# Reading a minibinder's interface with a cupin barrel

The target is a bacterial Cupin 2 conserved barrel domain-containing protein.

Target sequence: MVDEAADPKGNPIGTELVYEDDSVRVWRIELAPGETAGWHTHYLDYTTVVVEGDLVERPNADGTVDRIEVTPGAIMRWNQGTLRHALRNIGSKTFRNVIVEVKGRRTGAREAPAGA

Starting minibinder: GEVDLSKYGIVQLGKLDFPGEGITLIIYMALKKGKPPKLYLPIIVENEDDDNVKLLVFEYKYDKKKGTFVEIKFEPLTFKNEEEAQEKMLEIAK

Folding the sequences together gives this model.
Amino acid sequence: MVDEAADPKGNPIGTELVYEDDSVRVWRIELAPGETAGWHTHYLDYTTVVVEGDLVERPNADGTVDRIEVTPGAIMRWNQGTLRHALRNIGSKTFRNVIVEVKGRRTGAREAPAGA
Amino acid sequence: GEVDLSKYGIVQLGKLDFPGEGITLIIYMALKKGKPPKLYLPIIVENEDDDNVKLLVFEYKYDKKKGTFVEIKFEPLTFKNEEEAQEKMLEIAK
Repeated sequence: MVDEAADPKGNPIGTELVYEDDSVRVWRIELAPGETAGWHTHYLDYTTVVVEGDLVERPNADGTVDRIEVTPGAIMRWNQGTLRHALRNIGSKTFRNVIVEVKGRRTGAREAPAGA
Repeated sequence: GEVDLSKYGIVQLGKLDFPGEGITLIIYMALKKGKPPKLYLPIIVENEDDDNVKLLVFEYKYDKKKGTFVEIKFEPLTFKNEEEAQEKMLEIAK
């Protein structure tokens, strides 16, 4: 009941926006064990860096749920267009992540493969 | 050139480059005897419209009472080139 009722268009993609220029926006996420980030929408390609964590759960707008084992030091790129999901820390460690959103393609940039 | 990071107890956990976007992400762990582990996440951002390089550095220290890393500093810096940014990364890690 609680998680699906959130307004995903209104929520920020991270806990705090920490830097922005013409090329990127950078966010931090921090979720204690059991804590949930509300539904949000990614409109930009982005890269995530796992600083700390073990297990997260990502409910998607289509009703599916991804169960994701996270490893500190993992850097992943997400080039999937508009994505809407929530995020739950279902592990025993703090989930700490940094998100770098890419505002546009630079001249000569290569397109990353689709998918996560 | 390059500095031997193992001399300073630094282990690279990950690195990913997007040179067409001017973005590089690196994450290091510093393991110094008698000190809590530290993590450094430098993010290098290059703008095609000027020669300056931004270095966005997150620093984390393991807090035994909380059983987790805690962010102790975030610092956006501007340098004239990538070499100066890399020198600053080493100073911060030491």

Every structure and binding outcome described here is computed rather than measured.

## The strand faces and their neighboring loops

The first trial is L13V/L56Q/F58M. Binder L13 grazes target G73, L56 rests on target Y19, and F58 covers target V18, V26 and V98. Do these substitutions disrupt association? Yes, severely, in the prediction. No reliable pose emerges. Lost hydrophobic coverage is a plausible cause, though no single substitution can be blamed.

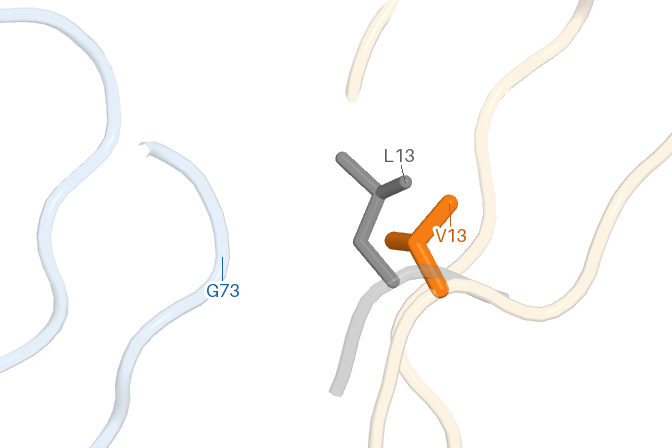
L13V is overlaid on the earlier pose near target G73, with the old side chain gray, the new one orange and target residues blue. Each close-up shows one of several predicted models, with close polar atoms joined by dashes; the text follows the consensus of the predictions, so the two can differ.

Binder L41 sits against target V49 and V98. Is L41M an upgrade or a downgrade? A large predicted downgrade, with no dependable pose. Methionine is also hydrophobic, so these valines probably select for leucine's shape.

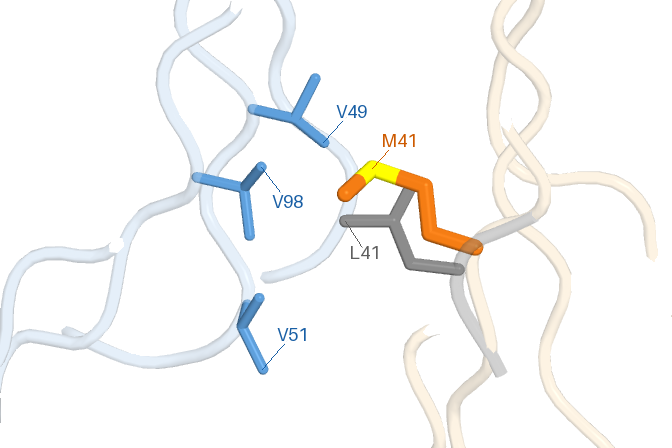
L41M is shown with target V49, V51 and V98.

F18A/L56K replaces the binder's ring against target T47 and R77 and its leucine on target Y19. Better, worse or a tie? Far worse, as modelled. The binder cannot be confidently placed, perhaps because alanine leaves a gap and lysine puts charge into a nonpolar contact.

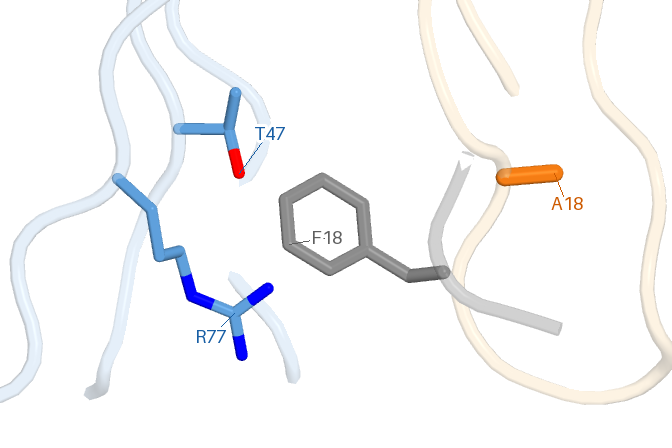
F18A is overlaid on the earlier pose near target T47 and R77.

Binder loop residue E21 forms a salt bridge with target R77 and touches target V102. How should E21S compare with the parent sequence, the best design so far? Binding is likely much impaired. The pose is uncertain, suggesting that this particular parent relies on a bridge that short, neutral serine cannot make.

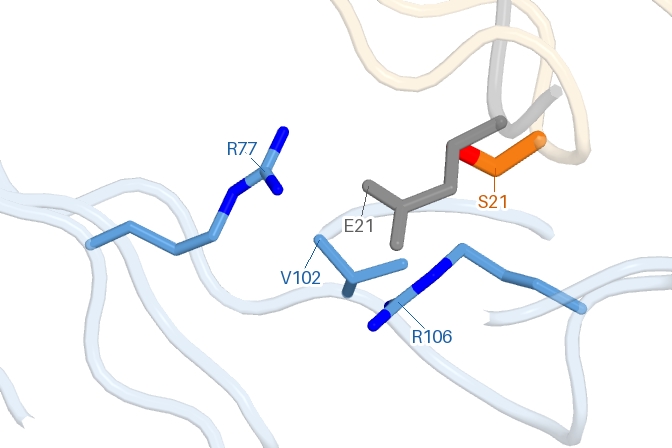
E21S is shown with target R77, V102 and R106.

Binder L25 lies on target T47 and V49, and I27 on target V51 and G73. Does L25M/I27Q disrupt association? Yes, predicted association weakens. M25 adds target I75 and V100 to its contacts, while Q27 gives up target V51 and hydrogen bonds to the target V50 backbone. That bond may not repay the cost of burying an amide.

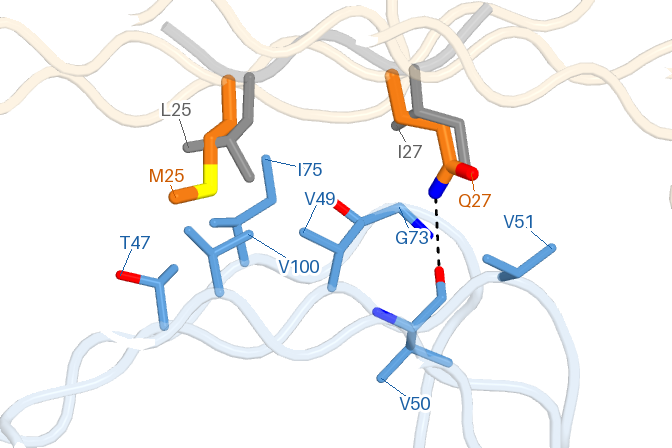
L25M/I27Q is shown with target T47, V49, V50, V51, G73, I75 and V100.

L41I/E71Q alters the binder's leucine on target V49 and V98 and its salt bridge to target R28. Upgrade or downgrade? A computed downgrade. I41 reaches only V49, and Q71 holds R28 through a neutral hydrogen bond. Both contacts appear diminished, and either could be responsible.

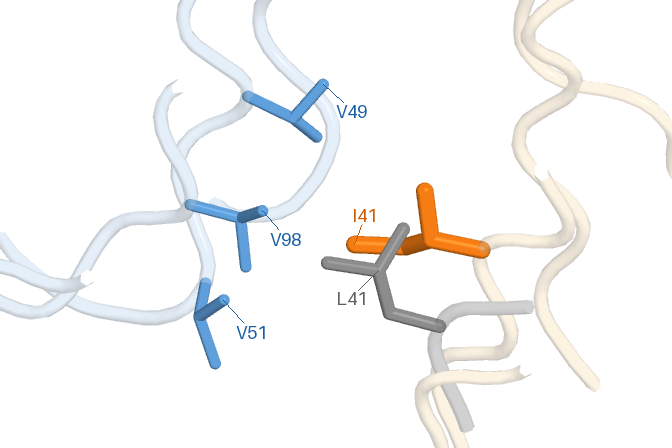
L41I is shown with target V49, V51 and V98.

Binder I27 meets target V51 and G73, while T68 hydrogen bonds to target E52 and T94. Is I27Q/T68K better, worse or tied? Worse, by prediction, and without a trustworthy pose. Glutamine may again be too polar, and lysine too long to reproduce threonine's bonds.

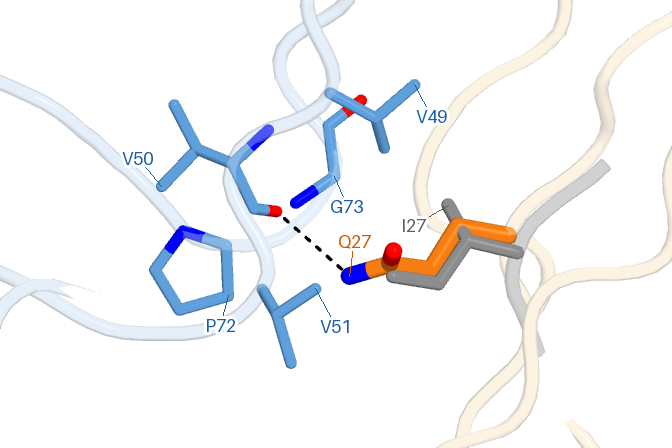
I27Q is shown with target V49, V50, V51, P72 and G73.

Binder I23 nestles against target V24 and V102. What is expected of I23V? Likely impaired binding. The placement is unresolved, but valine is one carbon smaller and may fill this space less well.

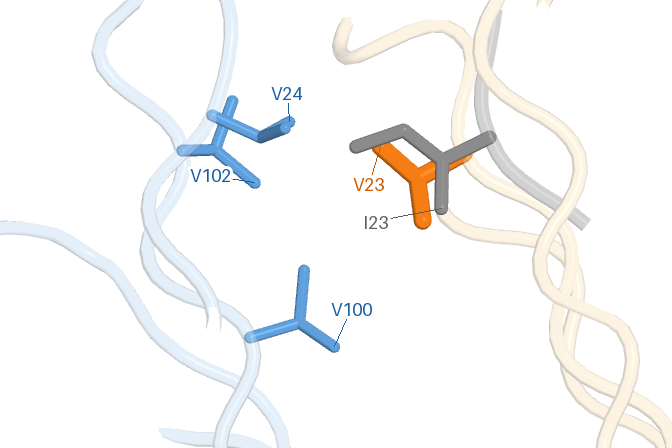
I23V is shown with target V24, V100 and V102.

## The outer loops and charged rim

Binder Y8 sits in a loop with no lasting target contact. Does Y8K disrupt association? No, predicted association improves, and Y8K joins the parent sequence. K8 makes no lasting contact either. Packing changes elsewhere, with binder L16 gaining target R77 and binder I23 trading target V24 for V100, but the contacts do not directly explain the gain.

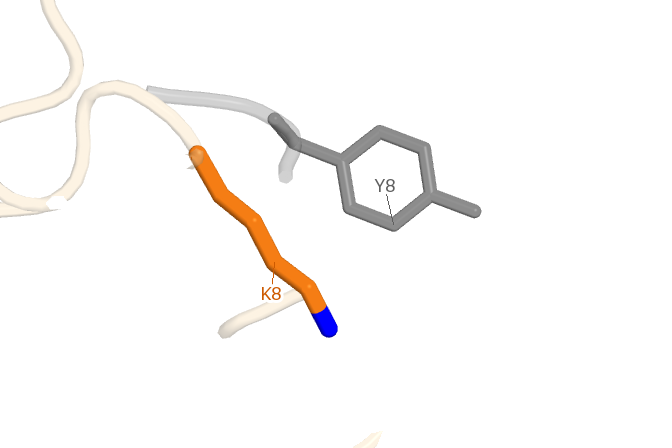
Y8K is shown with no target residue close enough to draw.

Binder K54 and E71 form salt bridges with target D21 and R28, and the F69 backbone hydrogen bonds to target E52 and R96. Is K54D/F69L/E71P a step up or down? Down, as modelled. In a shifted pose, D54 pairs with target R106 and R110, L69 meets target V51, and P71 only brushes R28. The new pairings apparently cannot replace the original polar network.

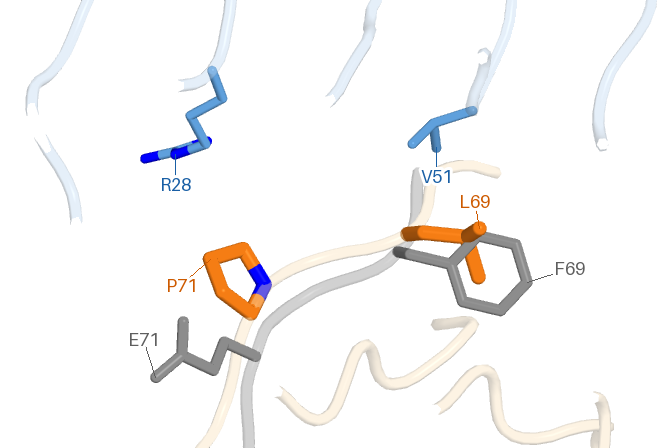
F69L/E71P is shown near target R28 and V51, with the old binder overlaid on the new pose.

## The central sheet and its edges

Binder I43 presses on target V100. Is I43E better, worse or level? Far worse, by computation. No credible pose remains, probably because a carboxylate is costly to bury against valine.

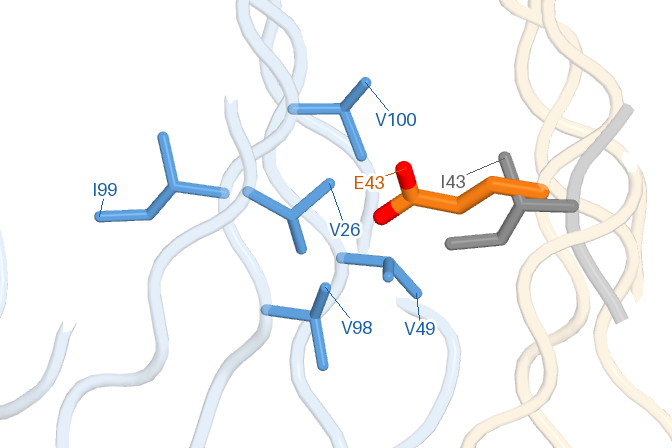
I43E is overlaid on the earlier pose near target V26, V49, V98, I99 and V100.

Binder F18 touches target R77, N47 hydrogen bonds to the backbone of target S23 and K103, and F58 covers target V18, V26 and V98. How should F18L/N47S/F58Y fare? Binding is likely much impaired. L18 and Y58 keep those partners, but S47 loses steady contact. The missing bonds may matter, as may tyrosine's hydroxyl among valines.

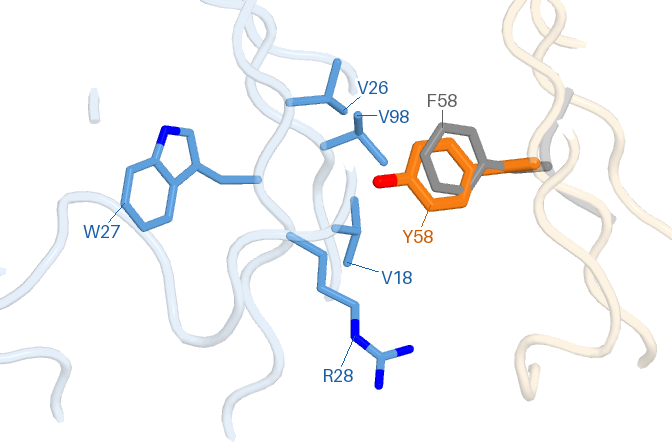
F58Y is shown with target V18, V26, W27, R28 and V98.

Binder L25 now contacts target V49 and I75, while E46 skims target V102. Does L25W/E46Q disrupt association? Yes, predicted association falls sharply. The pose moves, W25 lands on target T47, V100 and V102, and Q46 has no stable partner. The bulky indole may force the strands out of position.

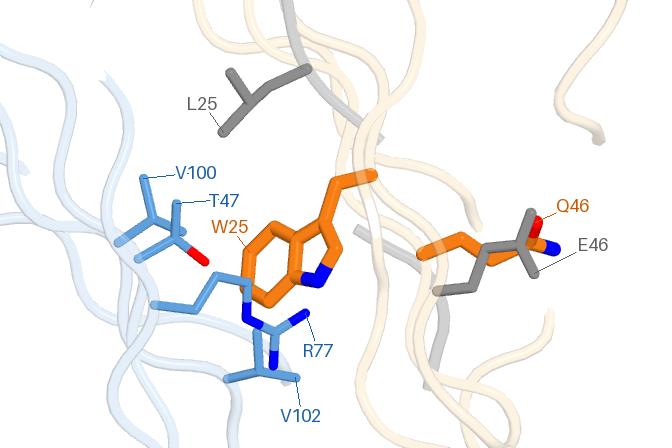
L25W/E46Q is shown near target T47, R77, V100 and V102, with the old binder overlaid on the new pose.

Binder L13 now leans on target P72, and D49 lightly touches target G104. Is L13V/D49E an upgrade or a downgrade? A steep predicted downgrade, with no convincing pose. Valine may be too short here, though L13V is never tested alone.

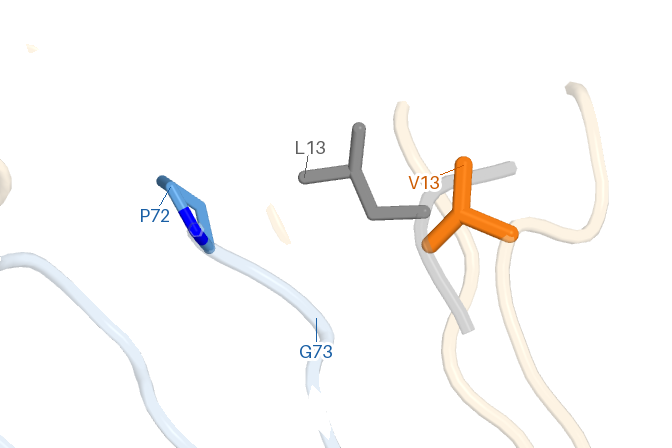
L13V is shown with target P72 and G73.

## The flanking loops and adjoining strands

Binder E21 now hydrogen bonds to target N79, and G67 grazes target E52. Is E21S/G67D better, worse or a tie? Better, in the prediction, and both substitutions carry forward. S21 only brushes target R77, and D67 stays marginal at E52, so contacts do not explain the gain. Unlike in the earlier E21S trial, there is no R77 salt bridge to lose, which may make serine affordable; G67D could also contribute.

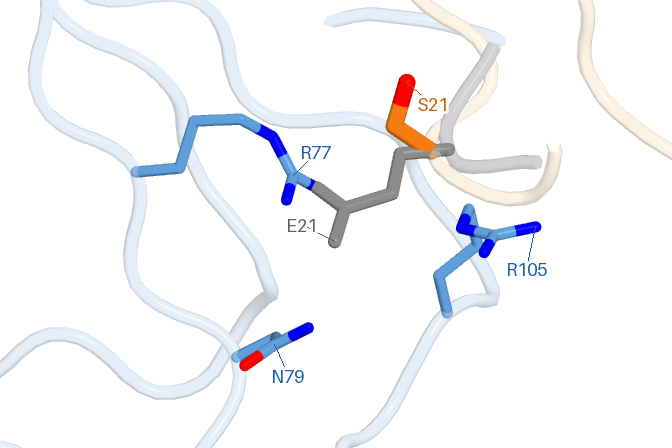
E21S is shown with target R77, N79 and R105.

Binder K54 pairs with target D21, and the F69 backbone bonds to target E52 and R96. What is the outlook for K54F/F69R? Likely impaired binding. The pose shifts, and R69 forms a salt bridge with E52 while keeping its R96 bond, but F54 merely skims target Y19 and D21. Losing the D21 bridge, as K54D also does, is a possible cause.

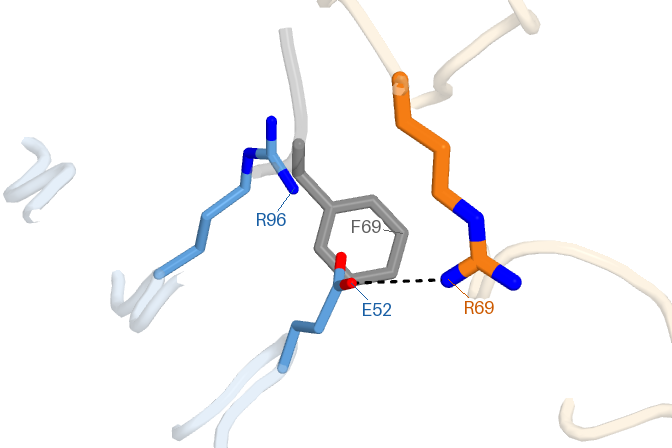
F69R is shown near target E52 and R96, with the old binder overlaid on the new pose.

Binder L16 lies against target I75 and R77, and L56 against target Y19. Does L16Q/L56K disrupt association? Yes, heavily, as computed. No clear pose is found, plausibly because polar side chains replace hydrophobic contacts on separate strands.

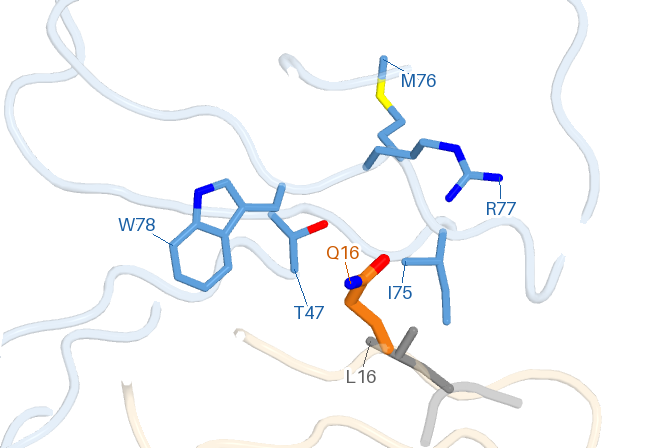
L16Q is shown with target T47, I75, M76, R77 and W78.

Binder L39 contacts target V51, E48 just reaches target R105, and V70 has no steady partner. Is L39V/E48D/V70P a step up or down? A predicted step up, and all three enter the parent sequence. In a shifted pose, V39 keeps V51, D48 forms a salt bridge with R105, and P70 grazes target R96. The bridge or a stiffer loop could help, but this trial cannot separate them.

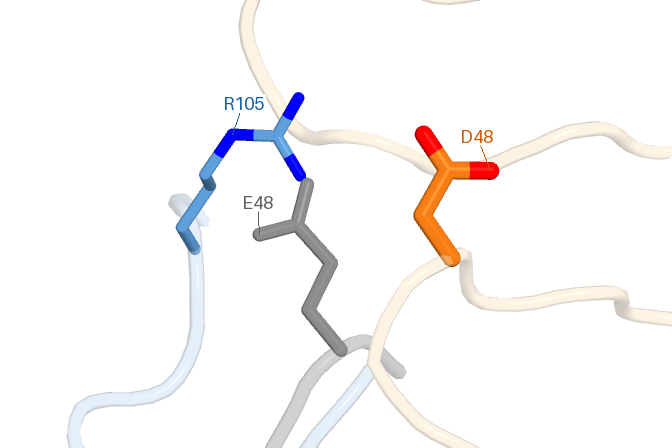
E48D is shown near target R105, with the old binder overlaid on the new pose.

Binder S21 touches target G104, the F69 backbone bonds to target E52 and R96, and P70 brushes that same arginine. Is S21G/F69Y/P70V better, worse or tied? About tied, as modelled, so the parent sequence stays. Y69 preserves the backbone bonds, G21 skims target G104 and R105, and V70 lacks steady contact. Unless their effects cancel, these loop substitutions seem tolerated.

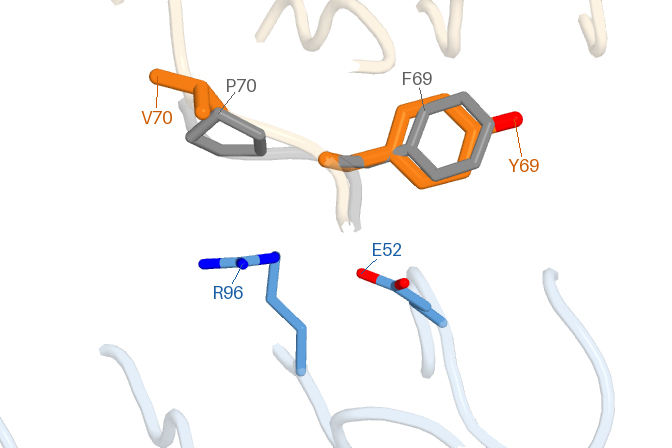
F69Y/P70V is shown with target E52 and R96.

## The whole interface

The best design carries Y8K/E21S/L39V/E48D/G67D/V70P. It is predicted to bind far better than the start, with a confidently modelled interface.

Final sequence: GEVDLSKKGIVQLGKLDFPGSGITLIIYMALKKGKPPKVYLPIIVENDDDDNVKLLVFEYKYDKKKDTFPEIKFEPLTFKNEEEAQEKMLEIAK

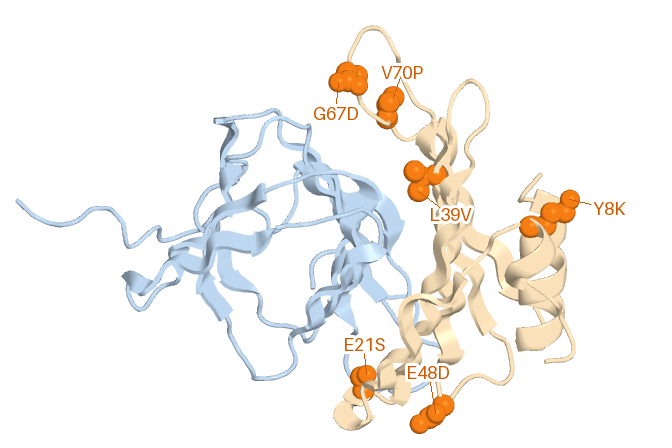
The final complex shows the target in pale blue, the binder in pale orange, and side chains that differ from the start as orange spheres.

The predictions favor a closely fitted hydrophobic sheet against this target's valine-rich strands. Binder I23, L25, I27 and L41 supply aliphatic packing, F18 and F58 add aromatic coverage, and L13, L16 and L56 extend the nonpolar face. The clearest evidence for exact shape is at I23 and L41, where conservative single substitutions weaken predicted binding.

Around that face, the predictions favor complementary polar groups: binder K54 with target D21, binder E71 with target R28, and binder D48 with target R105. Hydrogen bonds link binder N47 to target S23, and binder T68 and the F69 backbone to target E52 and R96. These preferences come from combined substitutions, so individual contributions remain uncertain.

The predictions disfavor charge at binder position 43, and more tentatively other polar groups on the hydrophobic face, a bulky ring at 25, or loss of the rim's salt bridges. They leave the most room for change in the loops, where a substitution's effect can depend on the sequence around it.